Biochemist: The target is a nucleotidyltransferase family protein from Anaerolineales: MTILRTVRRCDPPDWLVGAGLIRNLVWDHLHGYSQPTPPRDIDVAFFDPADLSPERDAAVTAELTAVLPDVAWEATNQAAVHLWYAEKFGKTVPPLTSTIEAIATWPETATCTAVRLLSDDSLHIVAPFGLEDLFQMVLRRNPARVTQAQFHKRLQDKQIRQKWPLVQVIDG

The starting design is a 71-residue minibinder: MAKLLEFTVPFDDDGDFDAALLRAFLKAALKEIEEDPSEDPEKKERLLELVYEAYKEFEERYRRERRRRRR

Computed backbone of the complex, before any changes:
């Protein structure tokens, strides 16, 4: 059972998988690295406006883990983000209306990529800002929700310059 | 600014998820670059060369790795 087949089987509403998983994979390749950058969490974004409780996230994560336990799943209901964003990040944000809209608010434009495995086993790719920054190795701040201070802290905390020295940083 | 880009591409997950996902994104990038008429032609050409070279390197590595696994 593969990662995407597991998520499709569980079928969280409006689900997409992506962000750091995709960016790290592409940037590792462009740097000629043969080993994936560890550790690797698999972020599952979904959108369930009918259940905004933290238990919804935990339930989806548990269901995925029961099917494929060797993966570090992190499921997040994007319909509930506005309820906790201000406490965690110091900024009030409006409610989202879809998982695609949520992806468009993620911290860097190259990180705003995600996928869904369709019923015919084809891959649906969503990229609100296109794929140029990803393949040109540009870390560009997405000003939708992220301040310059948050962007630079995230850059340091994730050690982006050390992991991927060819990446160019644009804070906006 | 950016137009929402959505692609549907074949996904050949033969047990190597990372390779399958990387191949899908390399193909998607080529399609985006080739189909965008609004880009500066010189910038577009340089980006196409970069993605084509990355795709060729990927295909060479993937083919080599698949042969090793196949015995």
């Amino acid at each position: 059972m593969t990662i995407l087949r597991t998520v499709r089987r569980c079928d969280p509403p409006d689900w997409l998988v992506g962000a750091g998983l995709i960016r790290n994979l592409v940037w590792d390749h462009l740097h000629g690295y043969s080993q994936p950058t560890p550790p690797r969490d698999i972020d599952v974004a979904f959108f369930d406006p009918a259940d905004l409780s933290p238990e919804r996230d935990a339930a989806v994560t548990a269901e995925l883990t029961a099917v494929l336990p060797d993966v570090a799943w992190e499921a997040t209901n994007q319909a509930a983000v506005h309820l906790w964003y201000a406490e965690k990040f110091g900024k009030t944000v409006p409610p989202l209306t879809s998982t695609i809209e949520a992806i468009a608010t993620w911290p860097e434009t190259a990180t705003c990529t995600a996928v869904r495995l369709l019923s015919d086993d084809s891959l649906h790719i969503v990229a609100p800002f296109g794929l140029e920054d990803l393949f040109q190795m540009v870390l560009r701040r997405n000003p939708a929700r992220v301040t310059q201070a948050q962007f630079h802290k995230r850059l340091q905390d994730k050690q982006i310059r050390q992991k991927w020295p060819l990446v160019q940083v644009i804070d906006g | 600014m950016a137009k929402l880009l959505e692609f549907t591409v074949p996904f050949d997950d033969d047990g190597d998820f990372d390779a399958a996902l990387l191949r899908a994104f390399l193909k998607a990038a080529l399609k985006e670059i080739e189909e965008d008429p609004s880009e500066d032609p010189e910038k577009k050409e340089r980006l196409l060369e970069l993605v084509y070279e990355a795709y060729k390197e990927f295909e060479e590595r993937y083919r080599r790795e698949r042969r090793r696994r196949r015995r």

Where do they meet?

Structural biologist: The binder's strand pairs with target residues Leu123 to Ala127. Its first helix covers a hydrophobic surface including target Leu21, Ile22, Leu25 and Phe135, and its second passes target His29 and Gln136. Every structure and binding outcome here is a prediction, with nothing measured.

Biochemist: What happens to the binder with p.Ala2Trp, p.Phe11Ser, p.Asp18Ile and p.Phe58His?

Structural biologist: This variant scores far below the start, with no reliable bound arrangement. It removes the Phe11 ring from target Leu4, Leu117 and Leu123, and the Asp18 salt bridge to target Arg40. Either loss could matter.

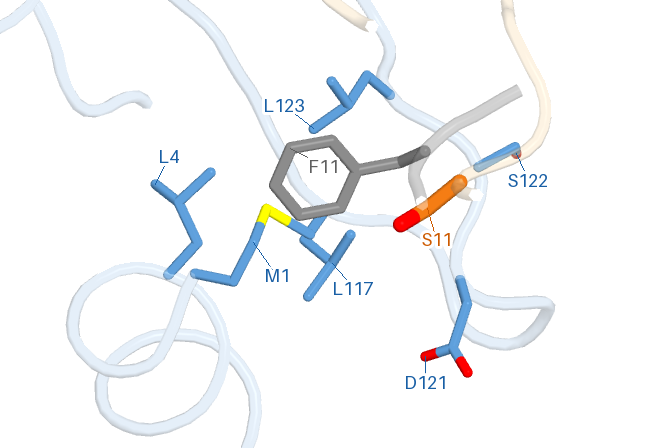
Binder p.Phe11Ser near target Leu4, Leu117 and Leu123, with old side chains gray, new ones orange and target residues blue. In every panel, a dashed line is a polar contact in that particular model; the description keeps to bonds found in a majority of the models.

Biochemist: And p.Asp18Glu alone?

Structural biologist: It ties with the start in silico. The longer acid still touches target Leu25 and pairs with Arg40, so either length seems acceptable.

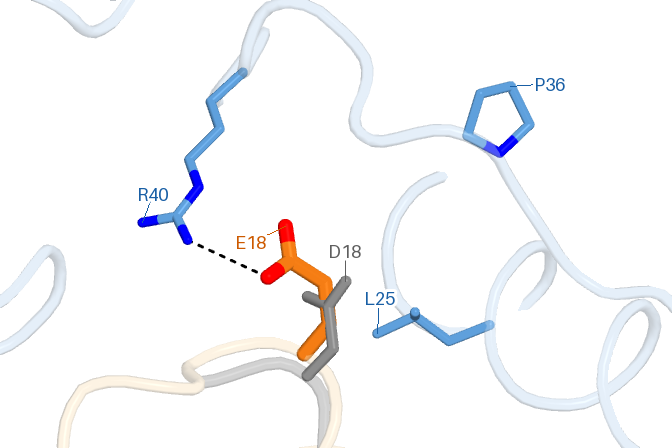
Binder p.Asp18Glu beside target Leu25 and Arg40.

Biochemist: What about p.Leu21Asn, p.Ala24Val, p.Phe25Thr and p.Glu32Ile?

Structural biologist: They underperform severely in silico, and the binder cannot be placed with confidence. Binder Leu21 and Phe25 normally cover nonpolar residues around target Val115, which polar replacements probably shield poorly.

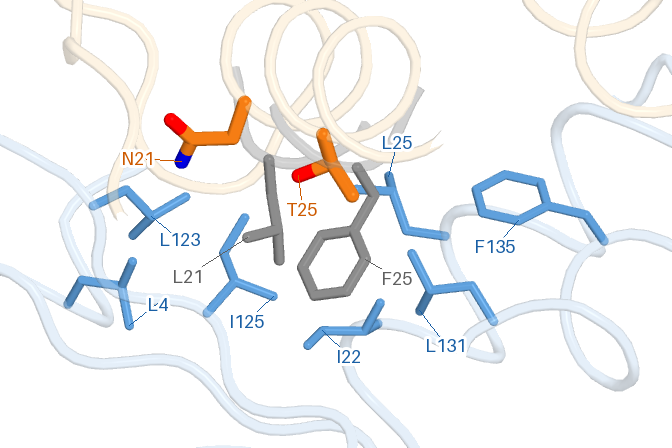
Binder p.Phe25Thr and p.Leu21Asn near target Ile22, Leu25 and Ile125.

Biochemist: How does p.Phe25Ile fare?

Structural biologist: It is predicted to strengthen binding and becomes the current lead. Isoleucine keeps target Ile22 and Ile125, trading Val115 and Leu131 for Phe135. A compact, branched hydrophobe may fit this hollow better than a ring.

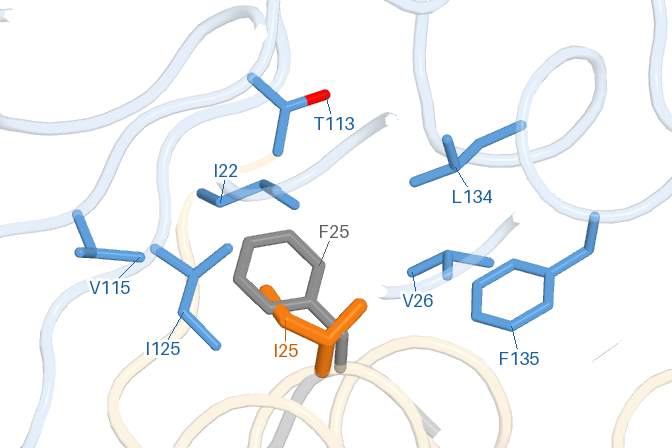
Binder p.Phe25Ile among target Ile22, Val115, Ile125 and Phe135.

Biochemist: Suppose that lead takes p.Leu5Ile, p.Leu22Val, p.Ile25Leu and p.Lys43Leu.

Structural biologist: The combination is predicted to weaken binding. Binder Leu25 keeps isoleucine's partners, but the shorter Val22 misses target Val26, and Leu43 cannot form lysine's salt bridge to target Glu132. Those losses are plausible causes.

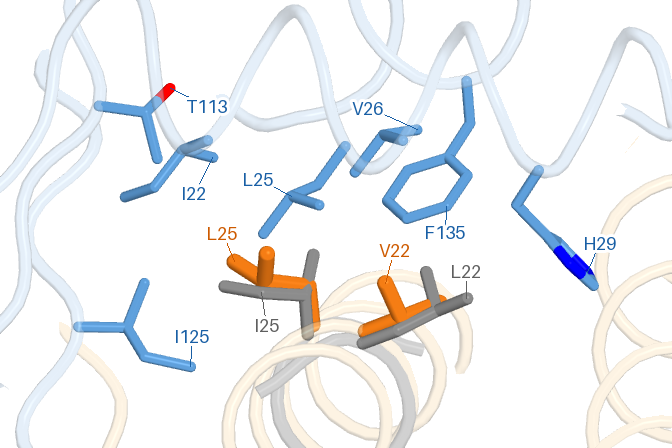
Binder p.Ile25Leu and p.Leu22Val near target Ile22, Val26 and Phe135.

Biochemist: What do p.Leu21Tyr, p.Ala29Tyr, p.Leu47Ser and p.Glu57Asn do?

Structural biologist: They score far below the current lead. Binder Tyr29 gains a hydrogen bond to target Gln136, but Tyr21 loses target Leu21 and Val115, Ser47 largely leaves target Glu132 and Gln136, and Asn57 only grazes target His29. Bulky rings may disturb how the helices sit.

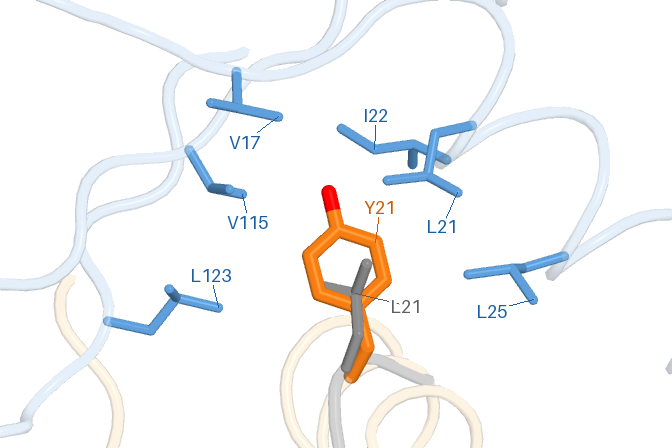
Binder p.Leu21Tyr near target Leu21, Leu25 and Val115.

Biochemist: And p.Leu22Tyr with p.Phe58Ser?

Structural biologist: The pair scores about level with the current lead. Binder Tyr22 covers target Leu25, Val26 and His29 as leucine does, suggesting room for a ring. Phe58 only brushes target His29, so serine has little to lose.

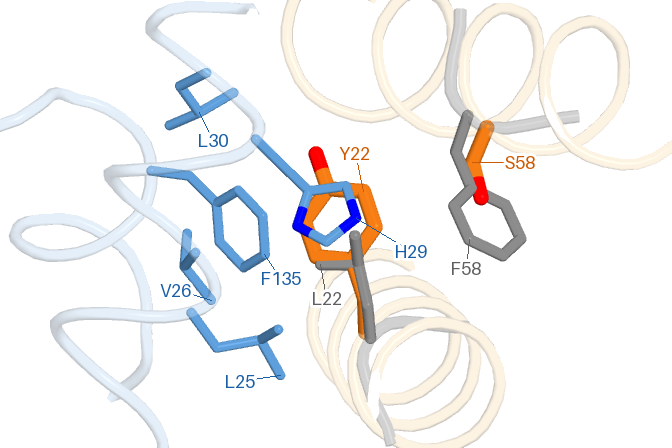
Binder p.Leu22Tyr and p.Phe58Ser around target Leu25, Val26 and His29.

Biochemist: What about p.Leu26Phe?

Structural biologist: Predicted binding is essentially unchanged. The ring keeps target Phe135 and adds His29, while binder Glu57 leaves that histidine, perhaps offsetting any gain.

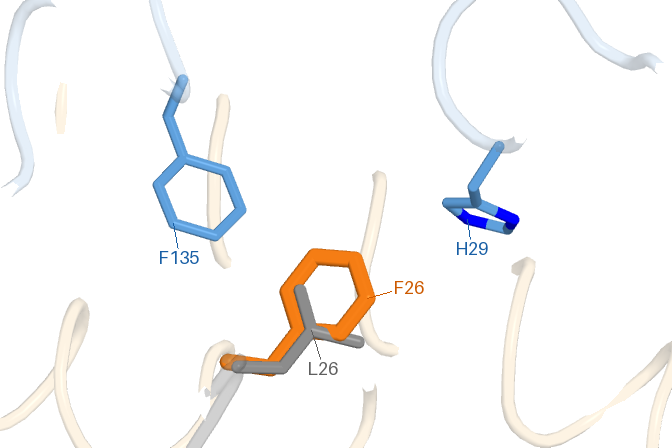
Binder p.Leu26Phe beside target His29 and Phe135.

Biochemist: How do p.Glu6Asp and p.Asp13Ser compare?

Structural biologist: They match the current lead in silico. Binder Asp6 hydrogen-bonds to target His124, where glutamate rests, as binder Thr8 loses its own bond there. Ser13 gives up aspartate's hydrogen bond to target Thr2, which appears dispensable.

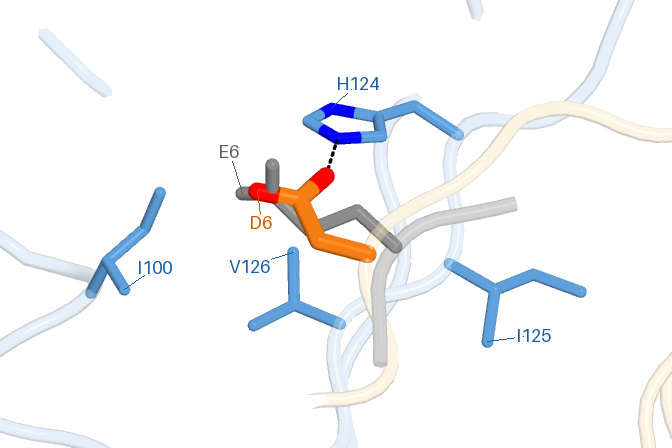
Binder p.Glu6Asp near target His124 and Val126.

Biochemist: Take p.Phe7Gln, p.Phe17Asn, p.Leu50Trp and p.Ala54Leu.

Structural biologist: That variant underperforms in silico. Binder Asn17 exchanges the ring's contacts with target Ile3, Leu4 and Leu21 for a hydrogen bond to Thr2. Gln7 and Leu54 lose backbone hydrogen bonds to target His124 and His29, respectively. Trp50 reaches target Phe135, apparently without compensating.

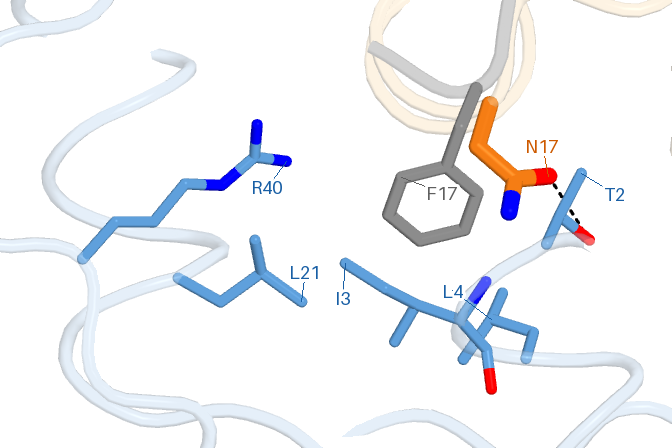
Binder p.Phe17Asn near target Thr2, Ile3 and Leu4.

Biochemist: What follows from p.Asp18Arg and p.Leu21Phe?

Structural biologist: They are predicted to weaken binding greatly. Binder Arg18 replaces the salt bridge to target Arg40 with a like charge. Phe21 adds target Ile22 and Leu123, yet binder Phe11 loses target Leu4, so the extra bulk may displace neighbouring contacts.

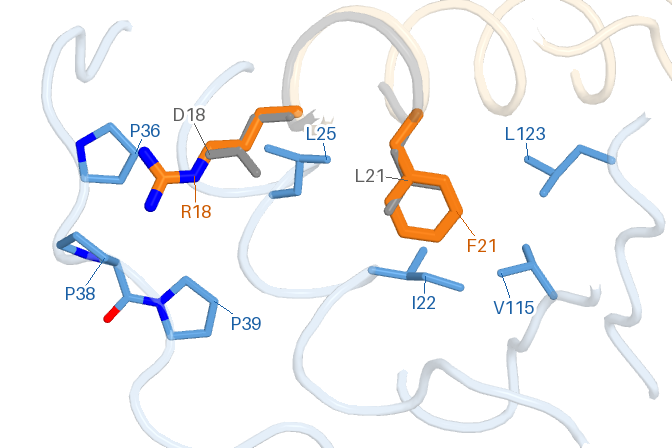
Binder p.Leu21Phe and p.Asp18Arg near target Ile22, Leu25 and Leu123.

Biochemist: And p.Leu5Val with p.Glu57Asp?

Structural biologist: The predicted outcome hardly moves. Binder Val5 keeps the backbone hydrogen bond to target Ala127, which needs no long side chain. Asp57 mostly withdraws from target His29 at no evident cost.

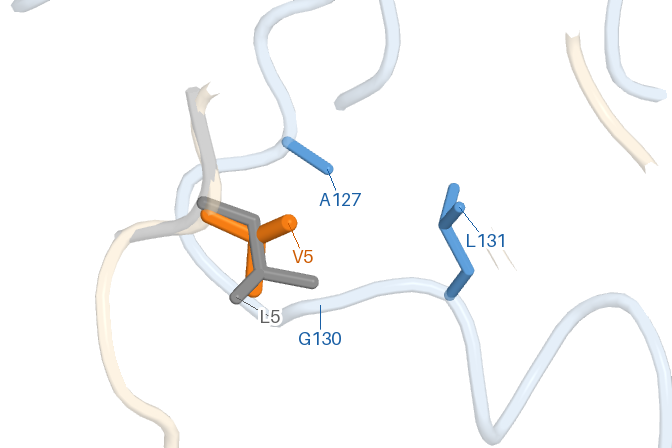
Binder p.Leu5Val beside target Ala127 and Gly130.

Biochemist: What about p.Lys3Phe and p.Leu5Ile?

Structural biologist: These also score on a par with the current lead. Binder Phe3 loses the backbone bond to target Gly130, while Ile5 stays paired with target Ala127. That makes p.Leu5Ile a less likely culprit in its earlier combination.

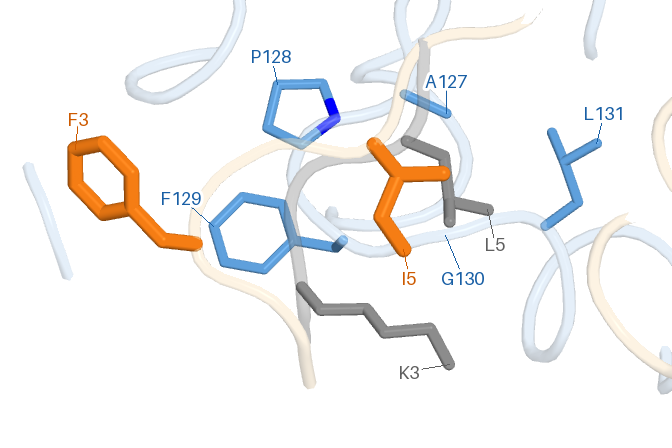
Binder p.Leu5Ile and p.Lys3Phe along target Ala127 to Leu131.

Biochemist: How do p.Lys3Ile, p.Asp18Arg, p.Leu50Asn and p.Arg61Trp fare?

Structural biologist: They score below the current lead. Binder Arg18 finds a salt bridge with target Asp28, and Asn50 hydrogen-bonds to target Phe135's backbone and Gln136. However, links to target Arg40 and Gly130 disappear, as do binder Arg61's hydrogen bonds to target His29 and Tyr33. The new bonds apparently fall short of replacing these.

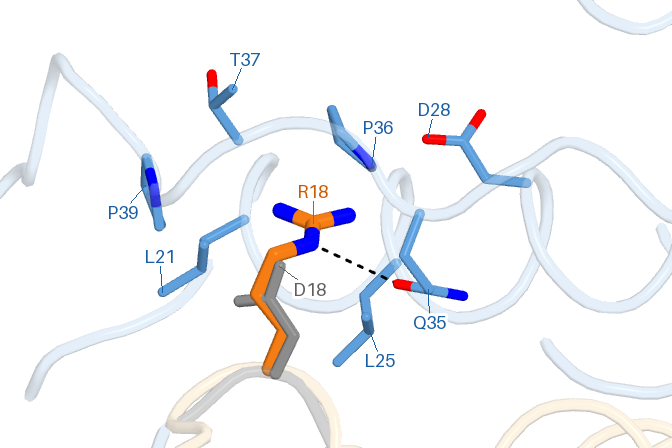
Binder p.Asp18Arg near target Leu25, Asp28 and Pro36.

Biochemist: And p.Met1Ser with p.Phe7Val?

Structural biologist: This pair outperforms the current lead in silico and replaces it. Binder Ser1 lets go of target Phe129, and Val7 keeps the backbone pairing with target Ile125 but loses the bond to His124. The contacts don't explain the gain, though valine's preference for strands might contribute.

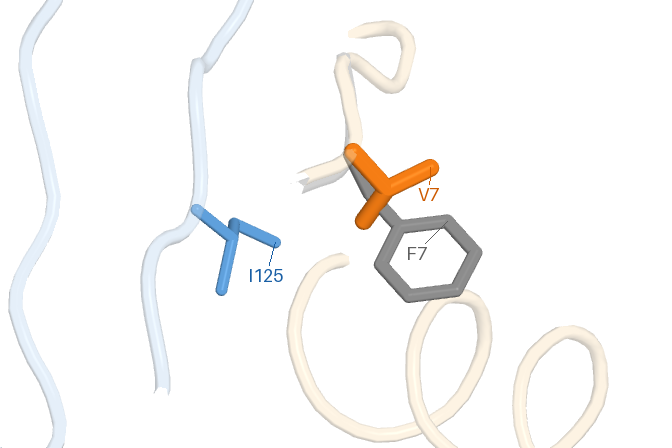
Binder p.Phe7Val beside target Ile125.

Biochemist: What if that lead takes p.Ala2Gly, p.Val9Leu, p.Phe17Glu and p.Glu39Met?

Structural biologist: The variant is predicted to strengthen binding, and all four mutations carry forward. Binder Glu17 gives up the ring's contacts with target Leu4 and Leu21 but hydrogen-bonds to Thr2 and the backbone of Ile3 and Leu4. An acid suits such exposed amides at a helix's start. Binder Gly2 adds a backbone bond to target Phe129, Leu9 stays paired with target Leu123, and Met39 only skims target Glu132. No mutation can be credited individually.

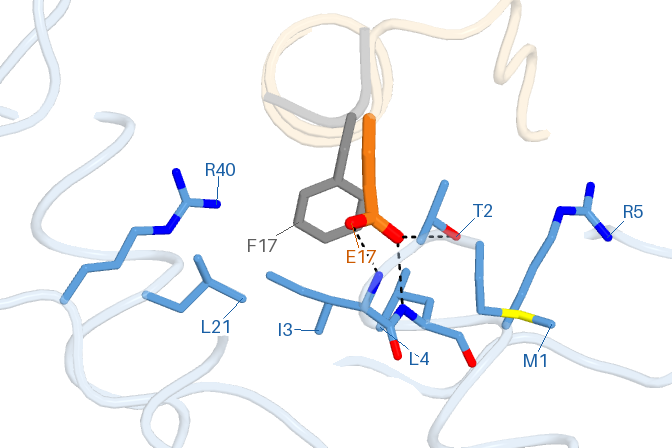
Binder p.Phe17Glu near target Thr2, Ile3 and Leu4.

Biochemist: What does p.Ala24Asn do?

Structural biologist: It scores much like the current lead, which stays. Asparagine rests against target Leu123, which alanine scarcely reaches, but forms no hydrogen bond with the target.

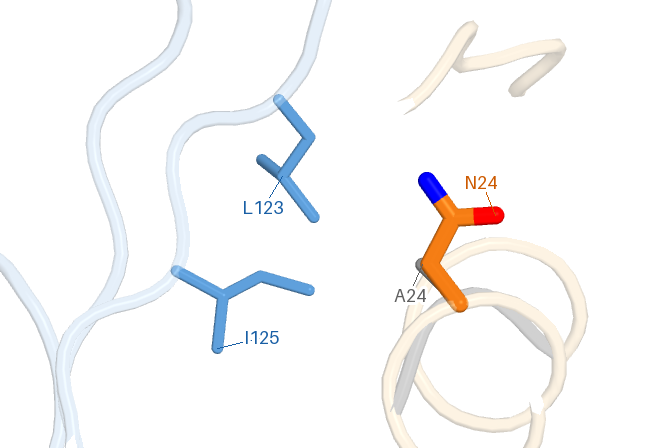
Binder p.Ala24Asn beside target Leu123 and Ile125.

Biochemist: Which design comes out best?

Structural biologist: The one carrying p.Met1Ser, p.Ala2Gly, p.Phe7Val, p.Val9Leu, p.Phe17Glu, p.Phe25Ile and p.Glu39Met. It scores far above the start, with a confidently predicted interface.

Its sequence is: SGKLLEVTLPFDDDGDEDAALLRAILKAALKEIEEDPSMDPEKKERLLELVYEAYKEFEERYRRERRRRRR

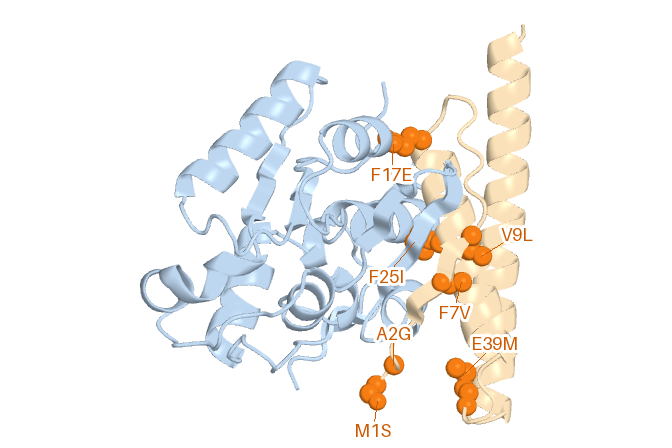
The final complex, with the target pale blue, the binder pale orange and side chains differing from the start as orange spheres.

Biochemist: So what does this target want from a binder?

Structural biologist: The predictions favor backbone pairing along target Leu123 to Gly130, with aliphatic side chains at binder positions 5, 7 and 9. For the hydrophobic surface, they favor binder Phe11, Leu21 and especially Ile25, whose advantage over phenylalanine appears on its own. Binder positions 22 and 26 accept leucine or a ring, while Ala29, Leu47 and Val51 cover the region around target Phe135.

Around the rim, they favor binder Glu17 at the helix beginning near target Thr2, an acid at binder position 18 for target Arg40, and binder Lys43 for target Glu132. They disfavor rings or polar residues at binder position 21, serine at 11, threonine at 25 and arginine at 18, although each of those warnings comes from combined mutations.